Student: How does a nanobody grip a surface where charged and polar side chains lie among hydrophobic ones, and burying the wrong group can cost more than it gains? My target is a BrnT family toxin from Comamonadaceae.

Target: MELEWDAGKAARNLNEHGVSFEDAALVFYDPGRIEACDGREDYGEDRWATIGFAHSAVLYVVYTVRRGQTIRLISARKANADERKQYRQANRRPEEPAASDCRAEGAIGCRGGHA

Starting nanobody: DVQLVESGGGLVQAGGSLRLSCAASGFTFSDYIMYWGRQAPGKGREWVSGILQLGAFTAYASSVKGRFTISRDNAKNTLYLQMNNLKPEDTALYYCVKPSRPSNRITPRVDEFDYWGQGTQVTVSS

This is the structural model for those sequences.
Amino acid sequence: MELEWDAGKAARNLNEHGVSFEDAALVFYDPGRIEACDGREDYGEDRWATIGFAHSAVLYVVYTVRRGQTIRLISARKANADERKQYRQANRRPEEPAASDCRAEGAIGCRGGHA
Amino acid sequence: DVQLVESGGGLVQAGGSLRLSCAASGFTFSDYIMYWGRQAPGKGREWVSGILQLGAFTAYASSVKGRFTISRDNAKNTLYLQMNNLKPEDTALYYCVKPSRPSNRITPRVDEFDYWGQGTQVTVSS
Repeated sequence: MELEWDAGKAARNLNEHGVSFEDAALVFYDPGRIEACDGREDYGEDRWATIGFAHSAVLYVVYTVRRGQTIRLISARKANADERKQYRQANRRPEEPAASDCRAEGAIGCRGGHA
Repeated sequence: DVQLVESGGGLVQAGGSLRLSCAASGFTFSDYIMYWGRQAPGKGREWVSGILQLGAFTAYASSVKGRFTISRDNAKNTLYLQMNNLKPEDTALYYCVKPSRPSNRITPRVDEFDYWGQGTQVTVSS
């Protein structure tokens, strides 16, 4: 995963929002992060938003994708209460029958070990 | 069993409006991101809009942004699409989509169209 940002924007973001772009980059490694689209009209490039966990906080991170694969960070802030609720809702396990669950007895891939 | 039943389609003149509904059952509706998709005659499936689990965040295909509004009512297990200023190119079979797992993407990948209804036909005459 390739990430980049403007150092001046990162410094302003840290001053204004208290969030470093180094911490914001960690959101992209959160497997539970939400891709929340920020709308694209009249910007000249695709603009996206994501909500995810970094260290001890849920962050809202705005980014664009450059040259097909490079993520360019634009801004980052702590998620508000509604965004945190959305993150928690998106990461709840759905309730379902456990018929496909790995059972401890007889399942080779689920055995913890041998004494 | 997962069931998705779309309604509200029909024949409408260009510039007109329709409201589509999707009644969902067989799963915990509020756990899932939901989408609207469409398929025009002779074309592949196209993502139209998505909405996160609690309804506060939405996304739209560029061809419909500003004209269509997705919403959901989790108490009624119902997904909606308000379509305004309809154009002949909006003519399509419209269907709601439930991903097979709770998705974290408001804009789906092609392989996330796992459960979808029979659809409701929208025909826009010029």

Tutor: It has to match shape while leaving buried polar groups with partners. All structures and binding effects here are computational predictions, not measurements. Numbering runs sequentially along each chain, without an antibody scheme. Replacements are always in the binder, and each candidate is compared with the incumbent, the best design so far.

Student: What does F57→L + R105→I do?

Tutor: These CDR2 and CDR3 residues have no known partners, because the starting design has no reliable docking position. Predicted affinity falls. The candidate is also unplaced, so contacts cannot say why.

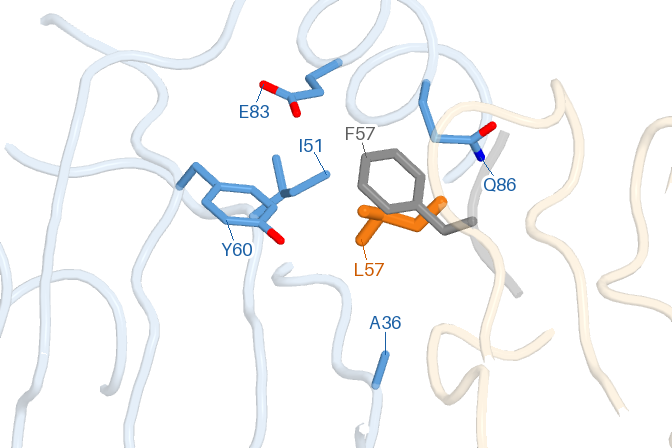
F57→L near target A36, I51 and Y60, with the old side chain gray, the new one orange and target residues blue. In every panel, a dashed line is a polar contact in that particular model; the description keeps to bonds found in a majority of the models.

Student: And G55→W + T58→L, both in CDR2?

Tutor: Neither old residue has an established contact. The candidate underperforms in silico, and the added hydrophobic bulk yields no dependable interface.

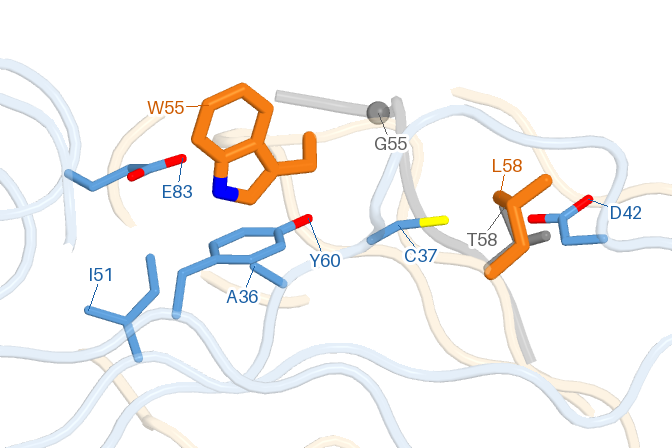
G55→W + T58→L near target A36, C37, I51 and Y60.

Student: What about removing a CDR2 side chain with L54→G?

Tutor: L54 has no assigned partner, and without its side chain the design is expected to be a weaker binder. Glycine may loosen the loop, though no trustworthy complex supports that guess.

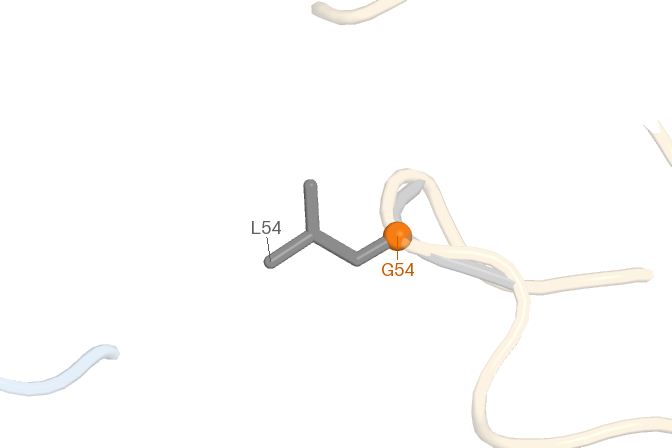
L54→G, with no target residue close enough to be drawn.

Student: Y32→K + L52→I + T107→N changes all three loops. How does it fare?

Tutor: The original contacts are unknown, and predicted affinity is lower. Docking stays uncertain, and the replacements cannot be judged separately.

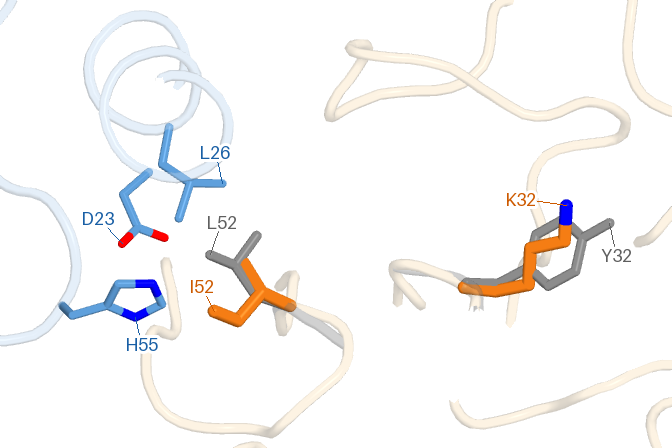
L52→I and Y32→K near target D23, L26 and H55.

Student: Suppose CDR3 gains a negative charge through N104→E?

Tutor: N104 has no defined partner. The candidate underperforms in silico, with no credible placement for the glutamate to explain it.

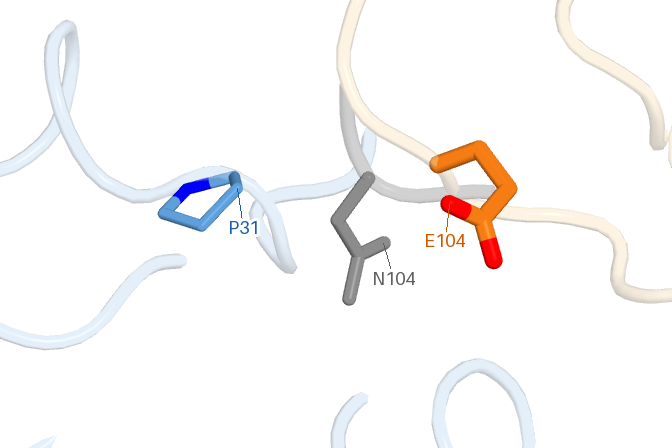
N104→E near target P31.

Student: And Q53→R + L54→S?

Tutor: What these CDR2 neighbours touch is unresolved. Predicted affinity falls, and the more polar loop still finds no settled site.

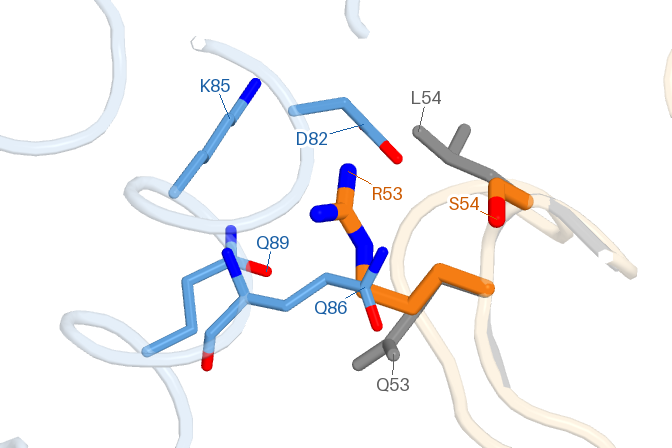
Q53→R + L54→S near target D82, K85, Q86 and Q89.

Student: How about L52→F + L54→S + S103→T?

Tutor: These residues, two in CDR2 and one in CDR3, also lack known contacts. A weaker binder is expected. Its orientation is too uncertain to suggest a cause, so the starting design remains the incumbent.

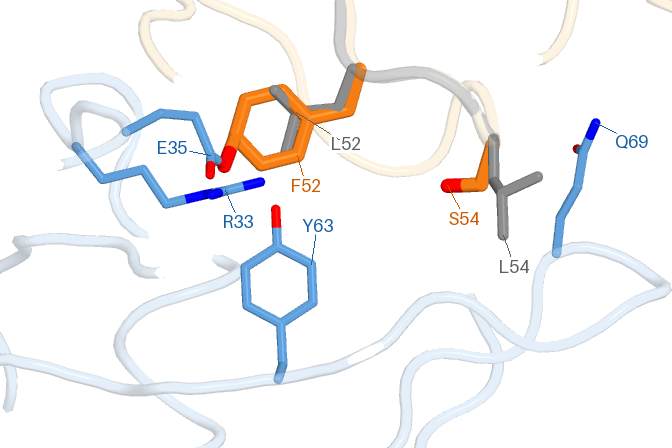
L52→F and L54→S near target R33, E35, Y63 and Q69.

Student: What happens with S30→M + N104→H?

Tutor: Neither S30 in CDR1 nor N104 has a defined contact. Predicted affinity rises, and a well-defined complex appears. M30 rests against target Q89, with a backbone hydrogen bond to it. H104 nestles among target G32, R33, I34 and A90, and hydrogen-bonds to N91 and the backbone of A90. Its own backbone pairs with that of target E35.

Histidine offers both a flat face and polar nitrogens, which plausibly suits this junction of strand and helix. The replacements share the credit, and both enter the new incumbent.

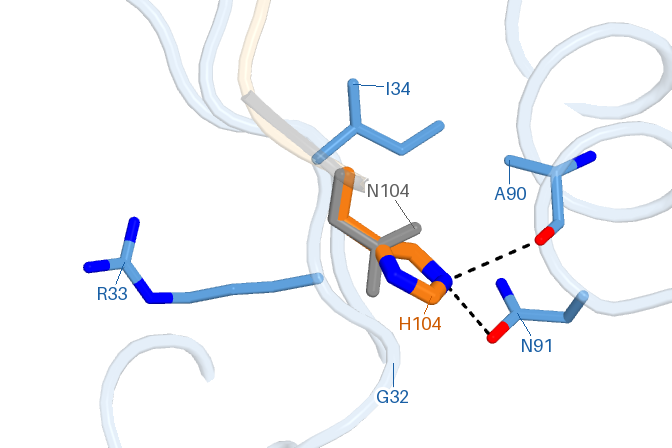
N104→H near target G32, R33, I34, A90 and N91.

Student: From there, what about F57→L + H104→N + R105→I?

Tutor: F57 lies against target I51 and E83, R105 against E35, and H104 makes the network just described. The candidate underperforms in silico and no longer docks convincingly. Losing the histidine ring may matter, but the other replacements could be responsible too.

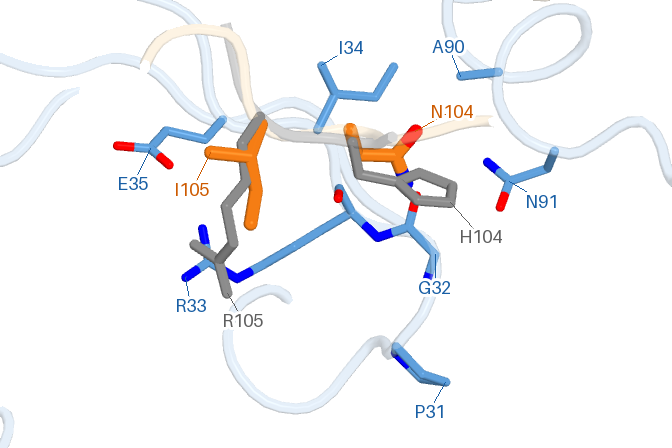
H104→N and R105→I near target G32, R33, I34, E35 and A90.

Student: And R105→I alone?

Tutor: That removes the arginine lying against target E35. Predicted affinity is lower, and the placement becomes unreliable. In this arrangement a long, positive side chain may suit the acidic neighbour, although no salt bridge is modelled. It also means the previous result cannot be pinned on H104→N.

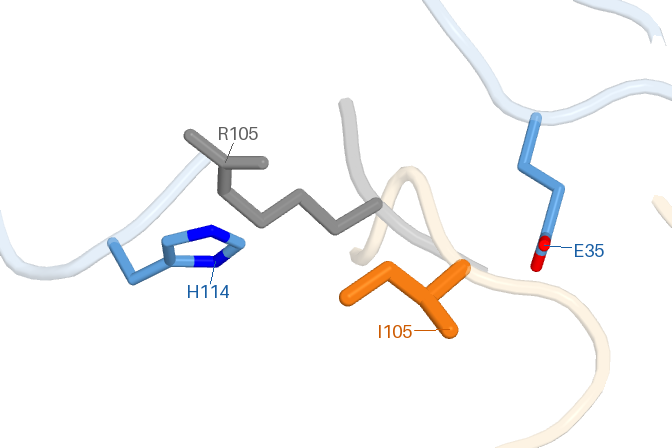
R105→I near target E35 and H114.

Student: What of D31→G + D114→S?

Tutor: D31 in CDR1 hydrogen-bonds to target Q89, forms a salt bridge with R92 and touches P94. D114 in CDR3 only grazes target C102. This is expected to be a much weaker binder, and its docking is unresolved. Losing the polar links of D31 seems the likelier cause, though that replacement is not isolated.

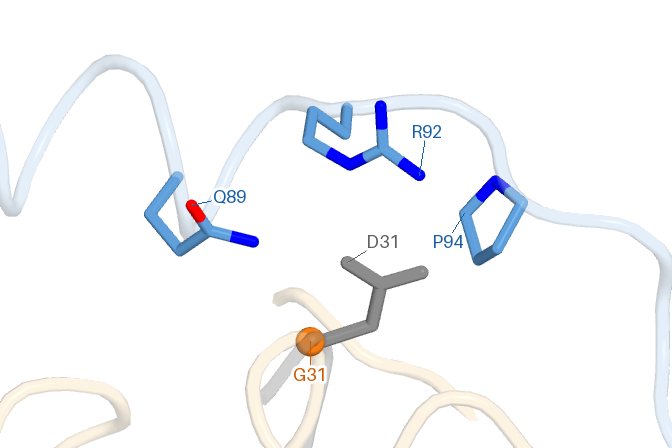
D31→G near target Q89, R92 and P94.

Student: How does L52→F + R105→I + E112→D compare?

Tutor: L52 sits against target I34 and Q86, and R105 against E35, while E112 in CDR3 has no lasting partner. The candidate outperforms the incumbent in silico, and all three replacements carry forward.

The binder shifts on the target. F52 keeps the leucine's partners and adds E35, I105 touches E35 and W48, and D112 still makes no steady contact. Binder A56 reaches target D82, and F57 gains target I34 and E35. Meanwhile M30 and D31 lose their hydrogen bonds to target Q89, and the salt bridge to R92 goes.

Broader nonpolar packing may outweigh those losses. Since R105→I alone lowers predicted affinity, its value apparently depends on the accompanying replacements.

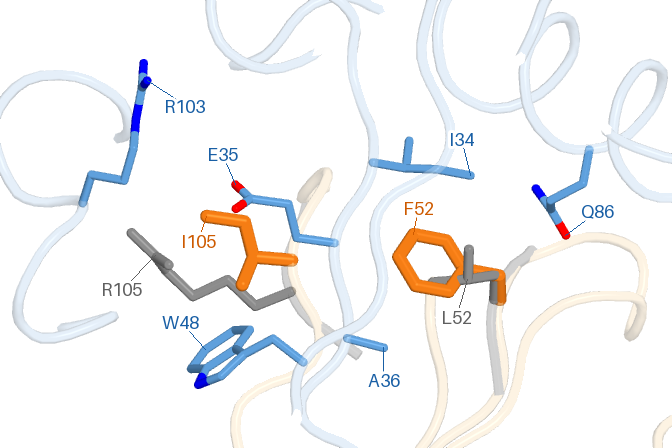
L52→F and R105→I near target I34, E35, W48 and Q86.

Student: What does F52→Y + L54→I + P108→I do?

Tutor: F52 covers target I34, E35 and Q86. L54 lies along target K85, Q86 and Q89, with a backbone hydrogen bond to Q86, and P108 in CDR3 meets target C37. Predicted affinity falls sharply, leaving no dependable complex. An added hydroxyl, branching near the backbone or the loss of proline's rigidity could each disturb the fit.

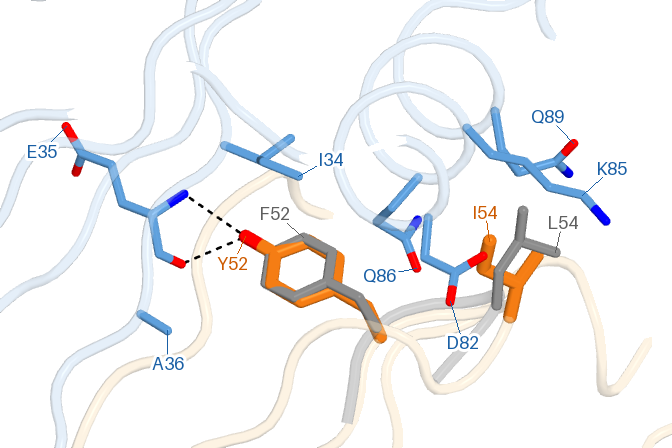
L54→I and F52→Y near target I34, E35, K85, Q86 and Q89.

Student: And L54→V + A59→Y?

Tutor: L54 has those same helix contacts, and A59 in CDR2 touches target D38. The candidate underperforms badly in silico and cannot be placed with confidence. Valine may fit the helix less well, or tyrosine may crowd a spot that accommodates alanine.

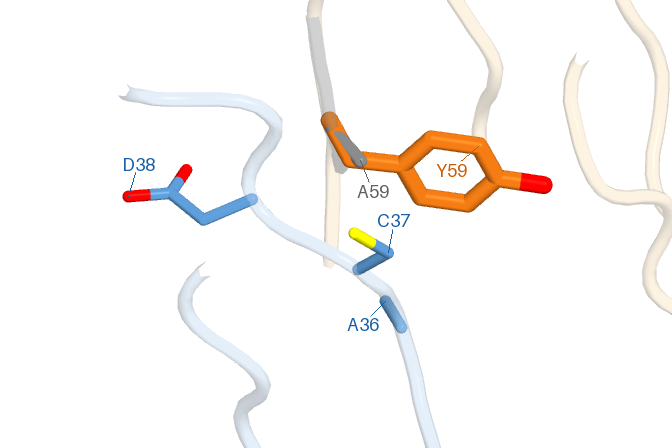
A59→Y near target A36, C37 and D38.

Student: What about F52→H + G55→D + R101→S?

Tutor: F52 bridges the target's strand and helix, G55 brushes target Q86, and R101 in CDR3 skims target E96 and A99. Predicted affinity is far lower, with no settled orientation. Histidine may be too polar beside target I34, and the replacements also make the binder more negative near an acidic surface. Both explanations are tentative.

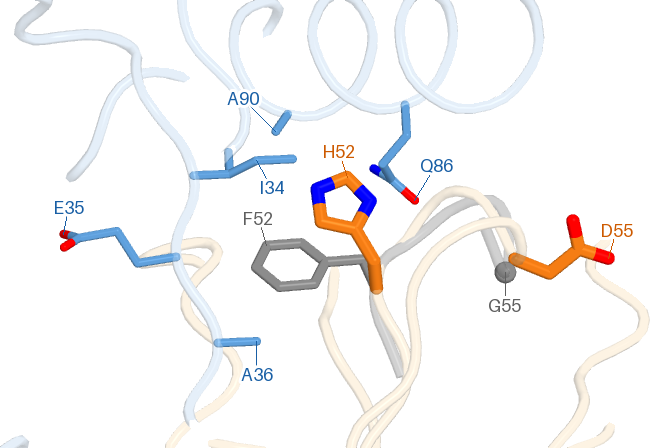
F52→H and G55→D near target I34, E35, A36 and Q86.

Student: How does L54→Q + A56→R + F57→L fare?

Tutor: L54 lies on the helix, and A56 touches target D82 and E83. F57 spreads across target I34, E35, A36, A49, I51 and Y60. A far weaker binder is expected, and the interface is no longer defined. Arginine looks attractive beside two acids but may not fit, and glutamine gives up leucine's nonpolar tip.

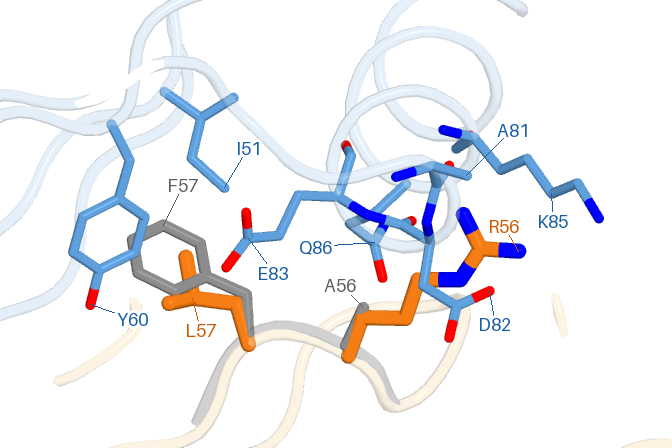
F57→L and A56→R near target I51, Y60, D82, E83 and Q86.

Student: And F57→L by itself?

Tutor: It removes the ring making that broad contact. Predicted affinity rises, making this the incumbent. L57 touches only target A36, but binder G55 gains a backbone hydrogen bond to target Q86, A56 now rests on Q86, and M30 recovers its backbone bond to target Q89.

The smaller side chain may let CDR2 settle against the helix. The earlier candidates containing L57 all carry other replacements, which may mask its benefit. In the previous one, that points to L54→Q, A56→R or both.

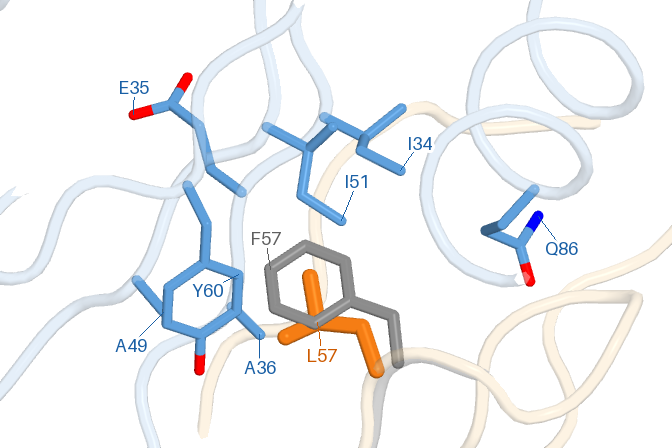
F57→L near target I34, A36, I51, Y60 and Q86.

Student: Which design is best overall?

Tutor: That one, carrying S30→M + L52→F + F57→L + N104→H + R105→I + E112→D. Its modelled interface is well defined, and its predicted affinity is far higher than at the start.

Final nanobody: DVQLVESGGGLVQAGGSLRLSCAASGFTFMDYIMYWGRQAPGKGREWVSGIFQLGALTAYASSVKGRFTISRDNAKNTLYLQMNNLKPEDTALYYCVKPSRPSHIITPRVDDFDYWGQGTQVTVSS

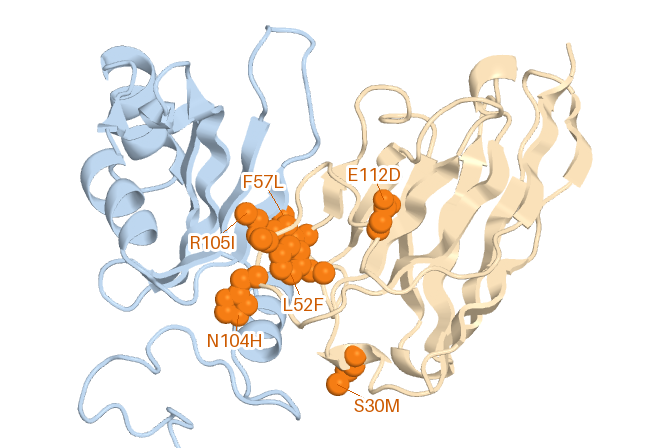
The whole final complex, with the target pale blue, the binder pale orange and side chains that differ from the start as orange spheres.

Student: So what does this target want from a binder?

Tutor: The predictions favor holding its strand and helix together. On the strand, binder H104 and I106 pair backbones with target E35, and I106 also with C37. The favored side chains are a polar ring at 104, reaching the backbone of target A90, isoleucine at 105 beside target W48, and proline at 108 against target C37 and G39. Phenylalanine at 52 spans target I34 and Q86.

On the helix, target Q86 takes hydrogen bonds from binder Q53, L54 and G55, while M30 holds target Q89. The predictions favor leucine at 54 and 57, and small residues at 55, 56 and 59. Framework K65 adds a salt bridge to target D38.

They disfavor replacing L54, making 52 more polar, or enlarging those small positions, though most of that evidence comes from combined replacements. They also caution against judging a side chain outside its setting, as with I105, or by how much surface it touches, as with F57.